Target, a TusA family sulfurtransferase from a Candidatus Rokubacteria bacterium: MPGADLKLDCVGLFCPMPVLKTREAMRRLEPGQILEMTSDDPASEADVRSWTTRTGNELMEIDRNGATFRFLIRKAR

Starting nanobody: QVQLQESGGGLVQPGGSLRLSCAASGDISDFLLLGWYRQSPGKQRELVATIHHSGYRRHVYSVKGRFTISRENAKNAWYLQMNSLKPEDTGVYYCHAISWEFDESWGQGTQVTVSS

Predicted complex (target, then binder):
């Protein structure tokens, strides 16, 4: 799997904070670069799926280990 | 910006119930998060409950089991059912909405007073 260009830890945060921080982190990336975001908020999968669809960014991967989600998101051109 | 208006506040005895309503001026089906906050005199505004666009609901510990947030997209409204009210629940209650652009909208507030 491609490595991430930036890692963002949102464990302990609740909606809207993980997605808000994802947007802020994406501003630091160039098109094509990859953000890894981790979260233990049950709402995060639905938020990330909707946010990436709305913004046109690519949701590359969702992994779950226990209560923790790991998302890989590629910034759109 | 969507405009929000609360209703349903009032004076109630401990152990009583109230139902707060938030009416929105526009379509709420496309918001990230809808919620209720409250503020007691001299204190900061605090979260009470949220309802997520996926339907997931969150209530803060102090109100869990007593308050229930719900929504009616067709009426552009959401609600807070408050049961087993305590004097500590006294305050001004505000409805709150967060768009997918993270714009926040607030109501003007409705007073809830629980007399001891």

The site combines target loop residues F14, C15, P16 and P42 with helical residues V19, L20, R23, A43, A46, D47, S50, W51 and R54. Mutations are always in the nanobody, numbered sequentially along its chain. Every structure and every gain or loss described here is a computational estimate, not a measurement.

The first trial, Y56F/R57T/S99T, outperforms the starting nanobody in silico and becomes the working design. In CDR2, Y56 has no stable contact, whereas F56 rests against the target's P42 and A43. Dropping the hydroxyl plausibly suits that nonpolar patch, though the two threonines, neither in steady contact, may also contribute.

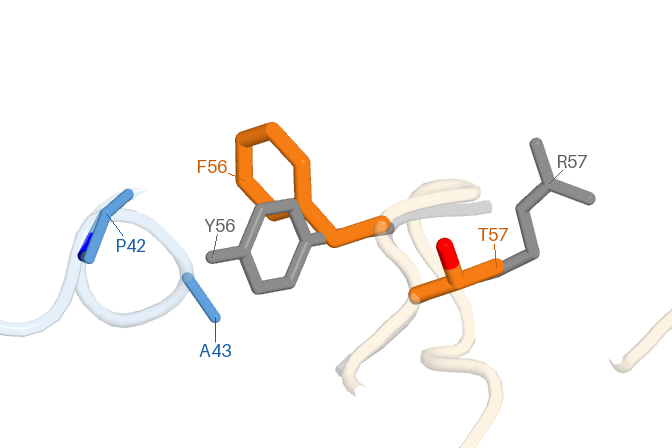
Y56F and R57T beside target P42 and A43, with old side chains gray, new ones orange and target residues blue. In every panel, a dashed line is a polar contact in that particular model; the text goes by what most predictions agree on, which may be fewer bonds.

D30T/I98T is predicted to weaken binding. In CDR1, D30 pairs with the target's R54, a salt bridge that neutral threonine cannot make. In CDR3, the smaller T98 only grazes target P16, where isoleucine sits snugly. Either loss could matter.

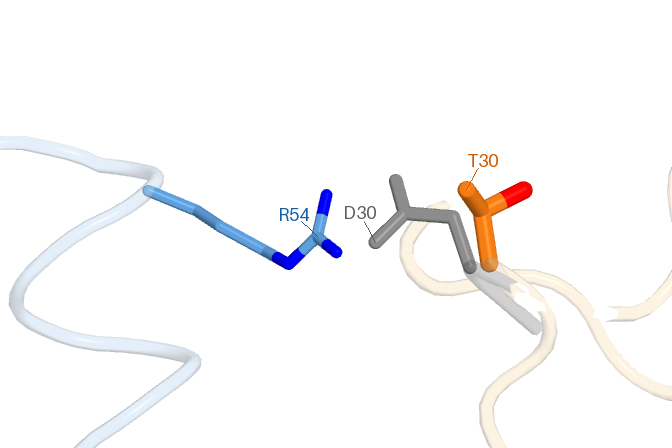
D30T with target R54.

S54E/R58L/W100F is strongly disfavored by the calculation, and no reliable pose emerges. In the working design, CDR2's R58 lies against target F14 and pairs with D41, while CDR3's W100 covers target D47, S50, W51 and R54. Removing that charge, shrinking that ring or adding an acid near target A46 could each be responsible.

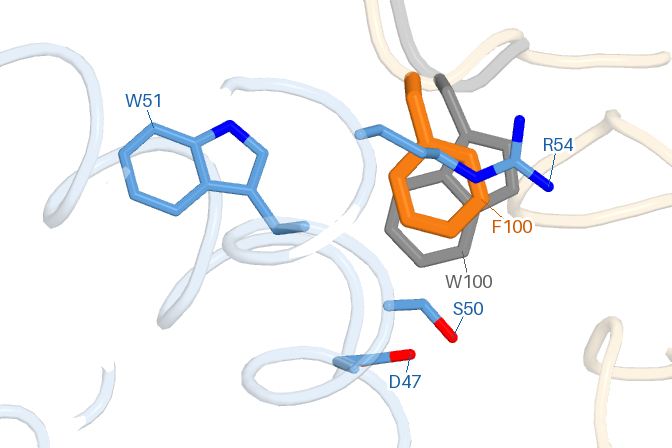
W100F with target D47, S50, W51 and R54.

L32F/I98V/F102S underperforms by a wide margin in silico, again without a dependable pose. All three original side chains meet target P16, with CDR1's L32 also reaching C15 and CDR3's F102 spanning V19, L20 and R23. Reshaping them together probably spoils a shared hydrophobic fit.

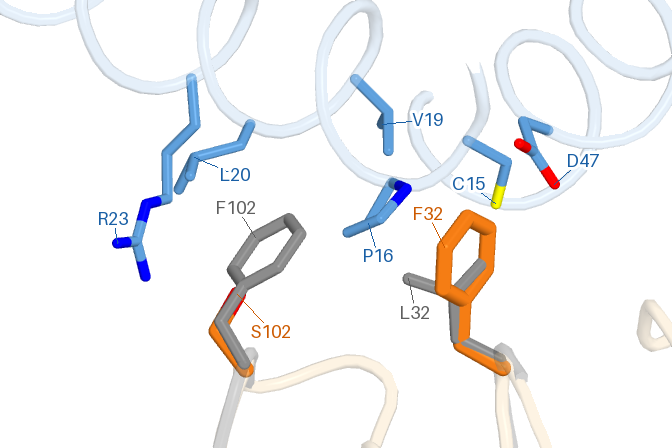
F102S and L32F, overlaid on the working design's pose, with target C15, P16, V19, L20, R23 and D47.

With D30W/W100Q, binding is predicted to weaken sharply. W30 finds no lasting partner to replace the salt bridge. Q100 hydrogen-bonds to target S50 and still touches R54, but gives up D47 and W51, and the nanobody's H53 loses its hold on target A46 and D47. One new polar bond seems a poor trade for so much.

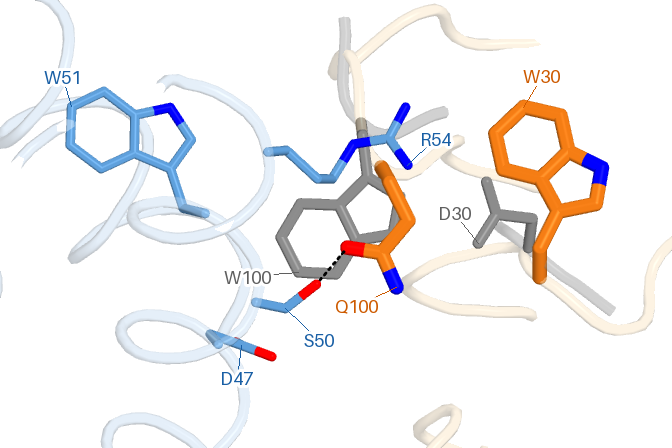
W100Q and D30W with target D47, S50, W51 and R54.

S29D/L34M/H52T is favored by the calculation and joins the working design. Position 29 in CDR1 gains a backbone hydrogen bond to target R54, whose positive charge may also suit a nearby aspartate. M34, like L34, has no steady contact. In CDR2, T52 keeps target C15 but surrenders histidine's contacts with A43 and D47, and neighboring H53 lets go of A46 and D47. Meanwhile L32 gains target V19 and D47, and L33 gains P16, so closer CDR1 packing may outweigh those losses.

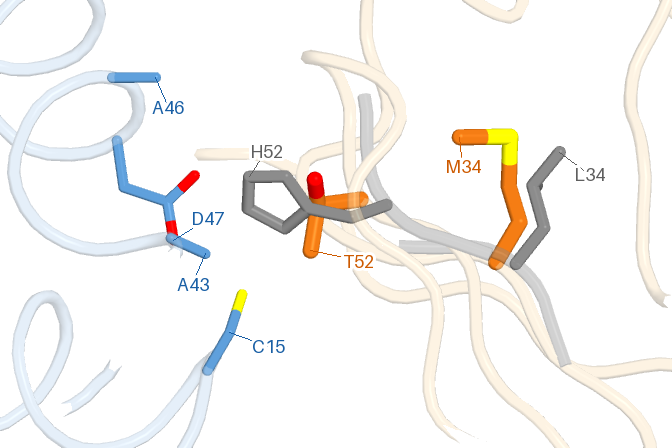
H52T and L34M with target C15, A43, A46 and D47.

The calculation heavily disfavors D30I/L33F/F102W. D30 now only brushes target R54, and I30 has no steady contact, while F33 keeps leucine's partners, C15 and P16. The pose shifts: W102 trades packing against target L20 and R23 for P16, D47 and W51, and adds hydrogen bonds, but L32 loses C15, P16 and V19. The larger rings may force a less suitable fit.

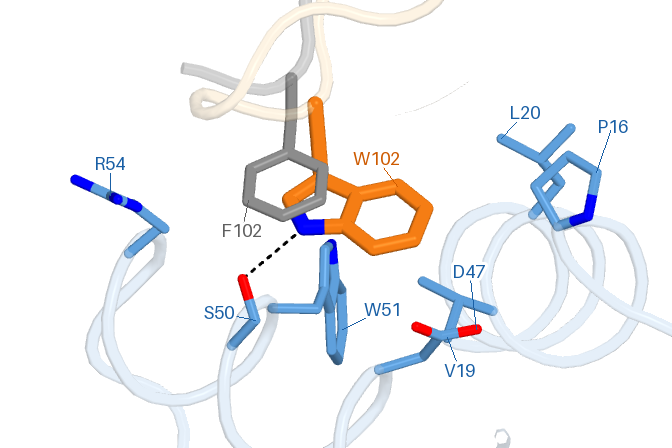
F102W, with the old binder overlaid on the new pose, among target P16, V19, L20, D47, S50, W51 and R54.

L33Y/W100F/F102H falls far short of the working design in silico and yields no trustworthy pose. It puts a bulky, polar ring where leucine meets target C15 and P16, shrinks the tryptophan, and offers polar histidine to target V19 and L20. Their separate effects cannot be resolved.

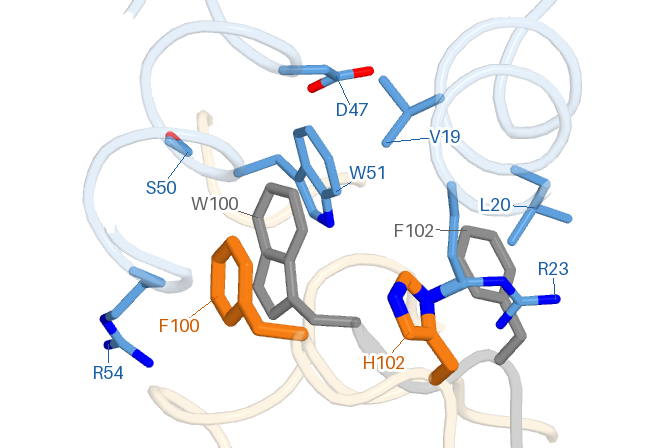
W100F and F102H with target V19, L20, R23, D47, S50, W51 and R54.

I98V/W100Q is predicted to weaken binding greatly, leaving the pose uncertain. I98 is only marginally in touch with target P16 at this stage, so losing W100's broad cover of the helix is the likelier cause, though that is an inference.

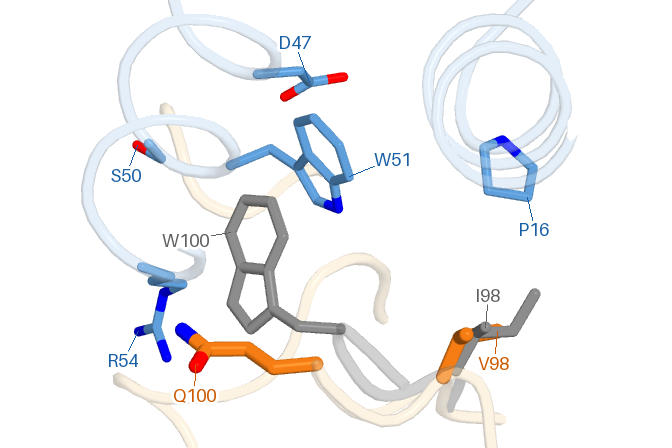
W100Q and I98V, overlaid on the working design's pose, with target P16, D47, S50, W51 and R54.

For D29E/L32A/R58L, the result is substantial underperformance in silico. E29 preserves the backbone bond to target R54. However, A32 merely skims C15, where leucine touches C15, P16, V19 and D47, and L58 leaves target F14. Lost packing at these two positions is the natural suspect.

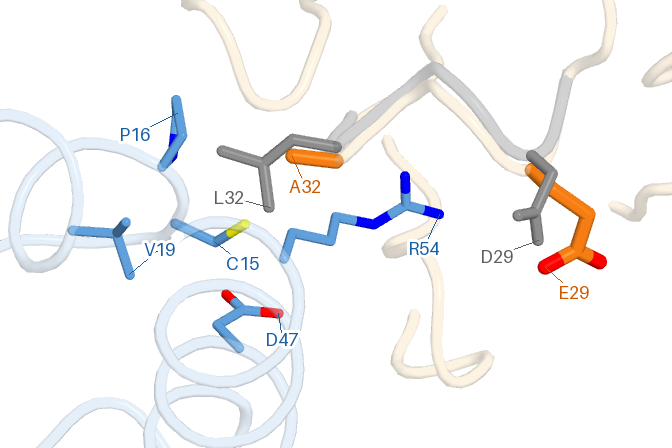
L32A and D29E with target C15, P16, V19, D47 and R54.

D29Y/I98L/F102S is disfavored by the calculation. Y29 also keeps the backbone bond, L98 sits closer against target P16, and H53 regains target A46 and D47. But S102 swaps phenylalanine's packing on V19, L20 and R23 for a hydrogen bond to R23. That loss, or the missing charge at position 29, apparently outweighs the gains.

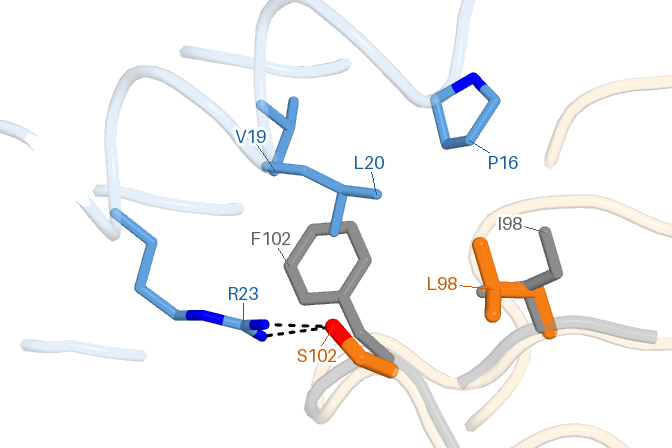
F102S and I98L with target P16, V19, L20 and R23.

F31I/S54A is predicted to strengthen binding, and both mutations enter the working design. CDR1 position 31 has no stable contact either way, and CDR2 position 54 still just grazes target A46. Elsewhere, H53 recovers A46 and its hydrogen bond to target D47, and W100 gains V19, while L32 releases V19 and D47. The effect looks indirect, perhaps through loop shape.

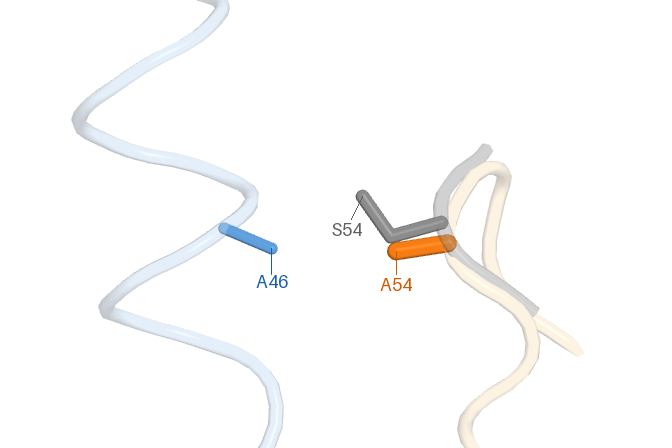
S54A with target A46.

In silico, L32V/W100Y underperforms markedly. The shorter V32 hardly reaches target C15 and P16, and L33 also loses P16. Y100 hydrogen-bonds to target S50 and keeps R54, but abandons V19, D47 and W51, suggesting that one ring cannot cover what tryptophan's two do.

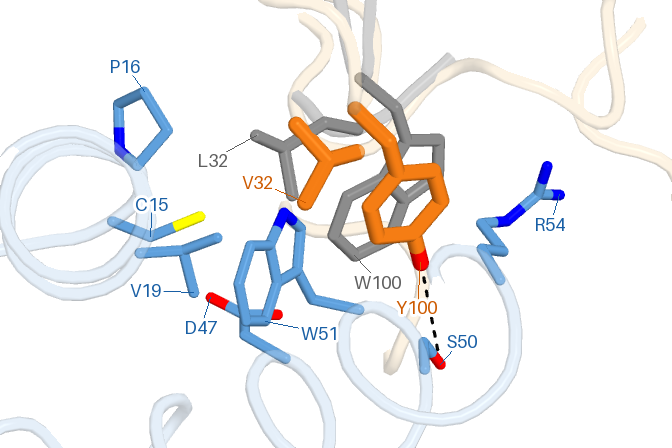
W100Y and L32V with target C15, P16, V19, D47, S50, W51 and R54.

A large predicted weakening of binding follows D29S/L32Y/F102L. S29 loses the backbone bond to target R54, and L102 keeps L20 and R23 but not P16 or V19. Y32 adds contacts, including a hydrogen bond to target D47, yet W100 loses V19 and D47, and I98 loses P16. Tyrosine may be crowding out CDR3.

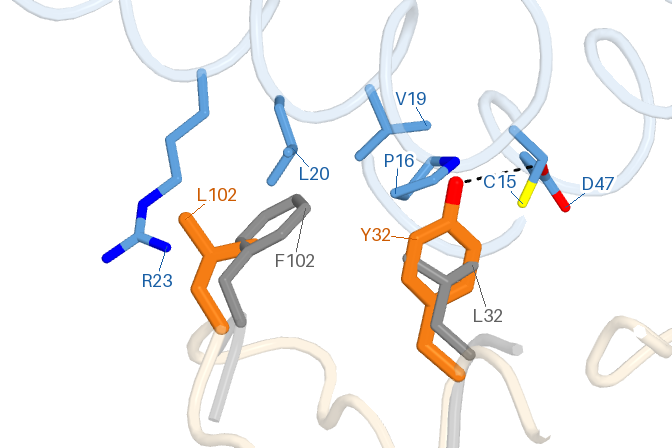
L32Y and F102L with target C15, P16, V19, L20, R23 and D47.

D30F/W100L underperforms in silico. F30 leans on target R54 in place of the salt bridge D30 has regained, and D29's backbone bond disappears. L100 retains target S50, W51 and R54 but misses V19 and D47. A new salt bridge from the nanobody's E101 to R54 apparently does not compensate.

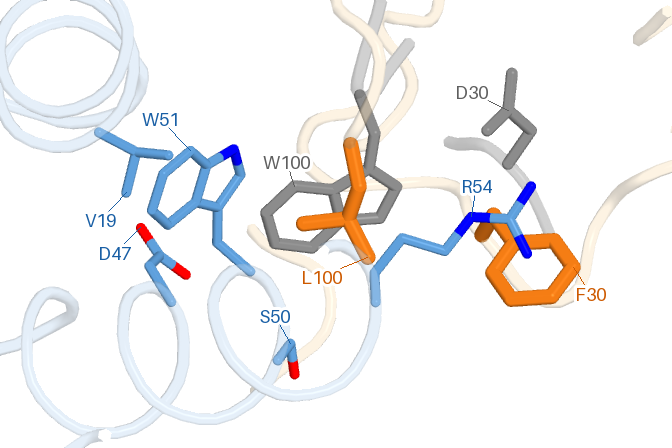
W100L and D30F with target V19, D47, S50, W51 and R54.

The calculation strongly disfavors T52P/F102L. P52 keeps target C15 and adds A43, but L102 again fails to reach P16 and V19. Reduced coverage may explain the drop, as may proline's constraint on the CDR2 backbone.

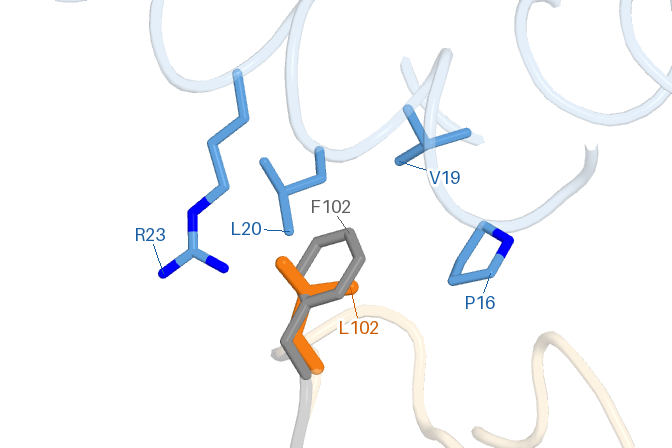
F102L with target P16, V19, L20 and R23.

The best design overall carries S29D/F31I/L34M/H52T/S54A/Y56F/R57T/S99T. It far outperforms the start in silico, with a confidently modelled interface: QVQLQESGGGLVQPGGSLRLSCAASGDIDDILLMGWYRQSPGKQRELVATITHAGFTRHVYSVKGRFTISRENAKNAWYLQMNSLKPEDTGVYYCHAITWEFDESWGQGTQVTVSS

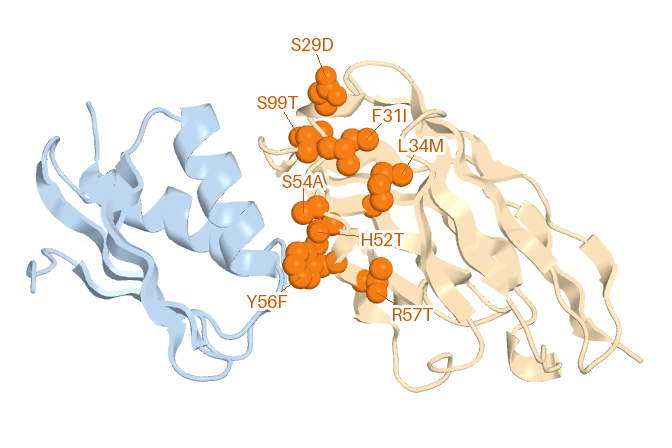
The final complex, with the target pale blue, the binder pale orange and side chains that differ from the start as orange spheres.

For this target, the predictions favor broad hydrophobic coverage with polar contacts alongside it. In CDR3, that means W100 across target V19, D47, S50, W51 and R54, F102 over P16, V19, L20 and R23, and I98 against P16. In CDR1, they favor leucines at 32 and 33 against target C15 and P16, with aspartates at 29 and 30 beside R54. In CDR2, they favor T52 at target C15, H53 bonded to D47, F56 on P42 and A43, and R58 against F14.

The predictions argue against replacing W100 or F102, resizing L32, putting rings at 33, removing the charges at 30 or 58, and trading wide packing for a lone hydrogen bond. Since no mutation is tested alone, these preferences are inferred from combinations, with the most repeated evidence at nanobody positions 30, 32, 98, 100 and 102.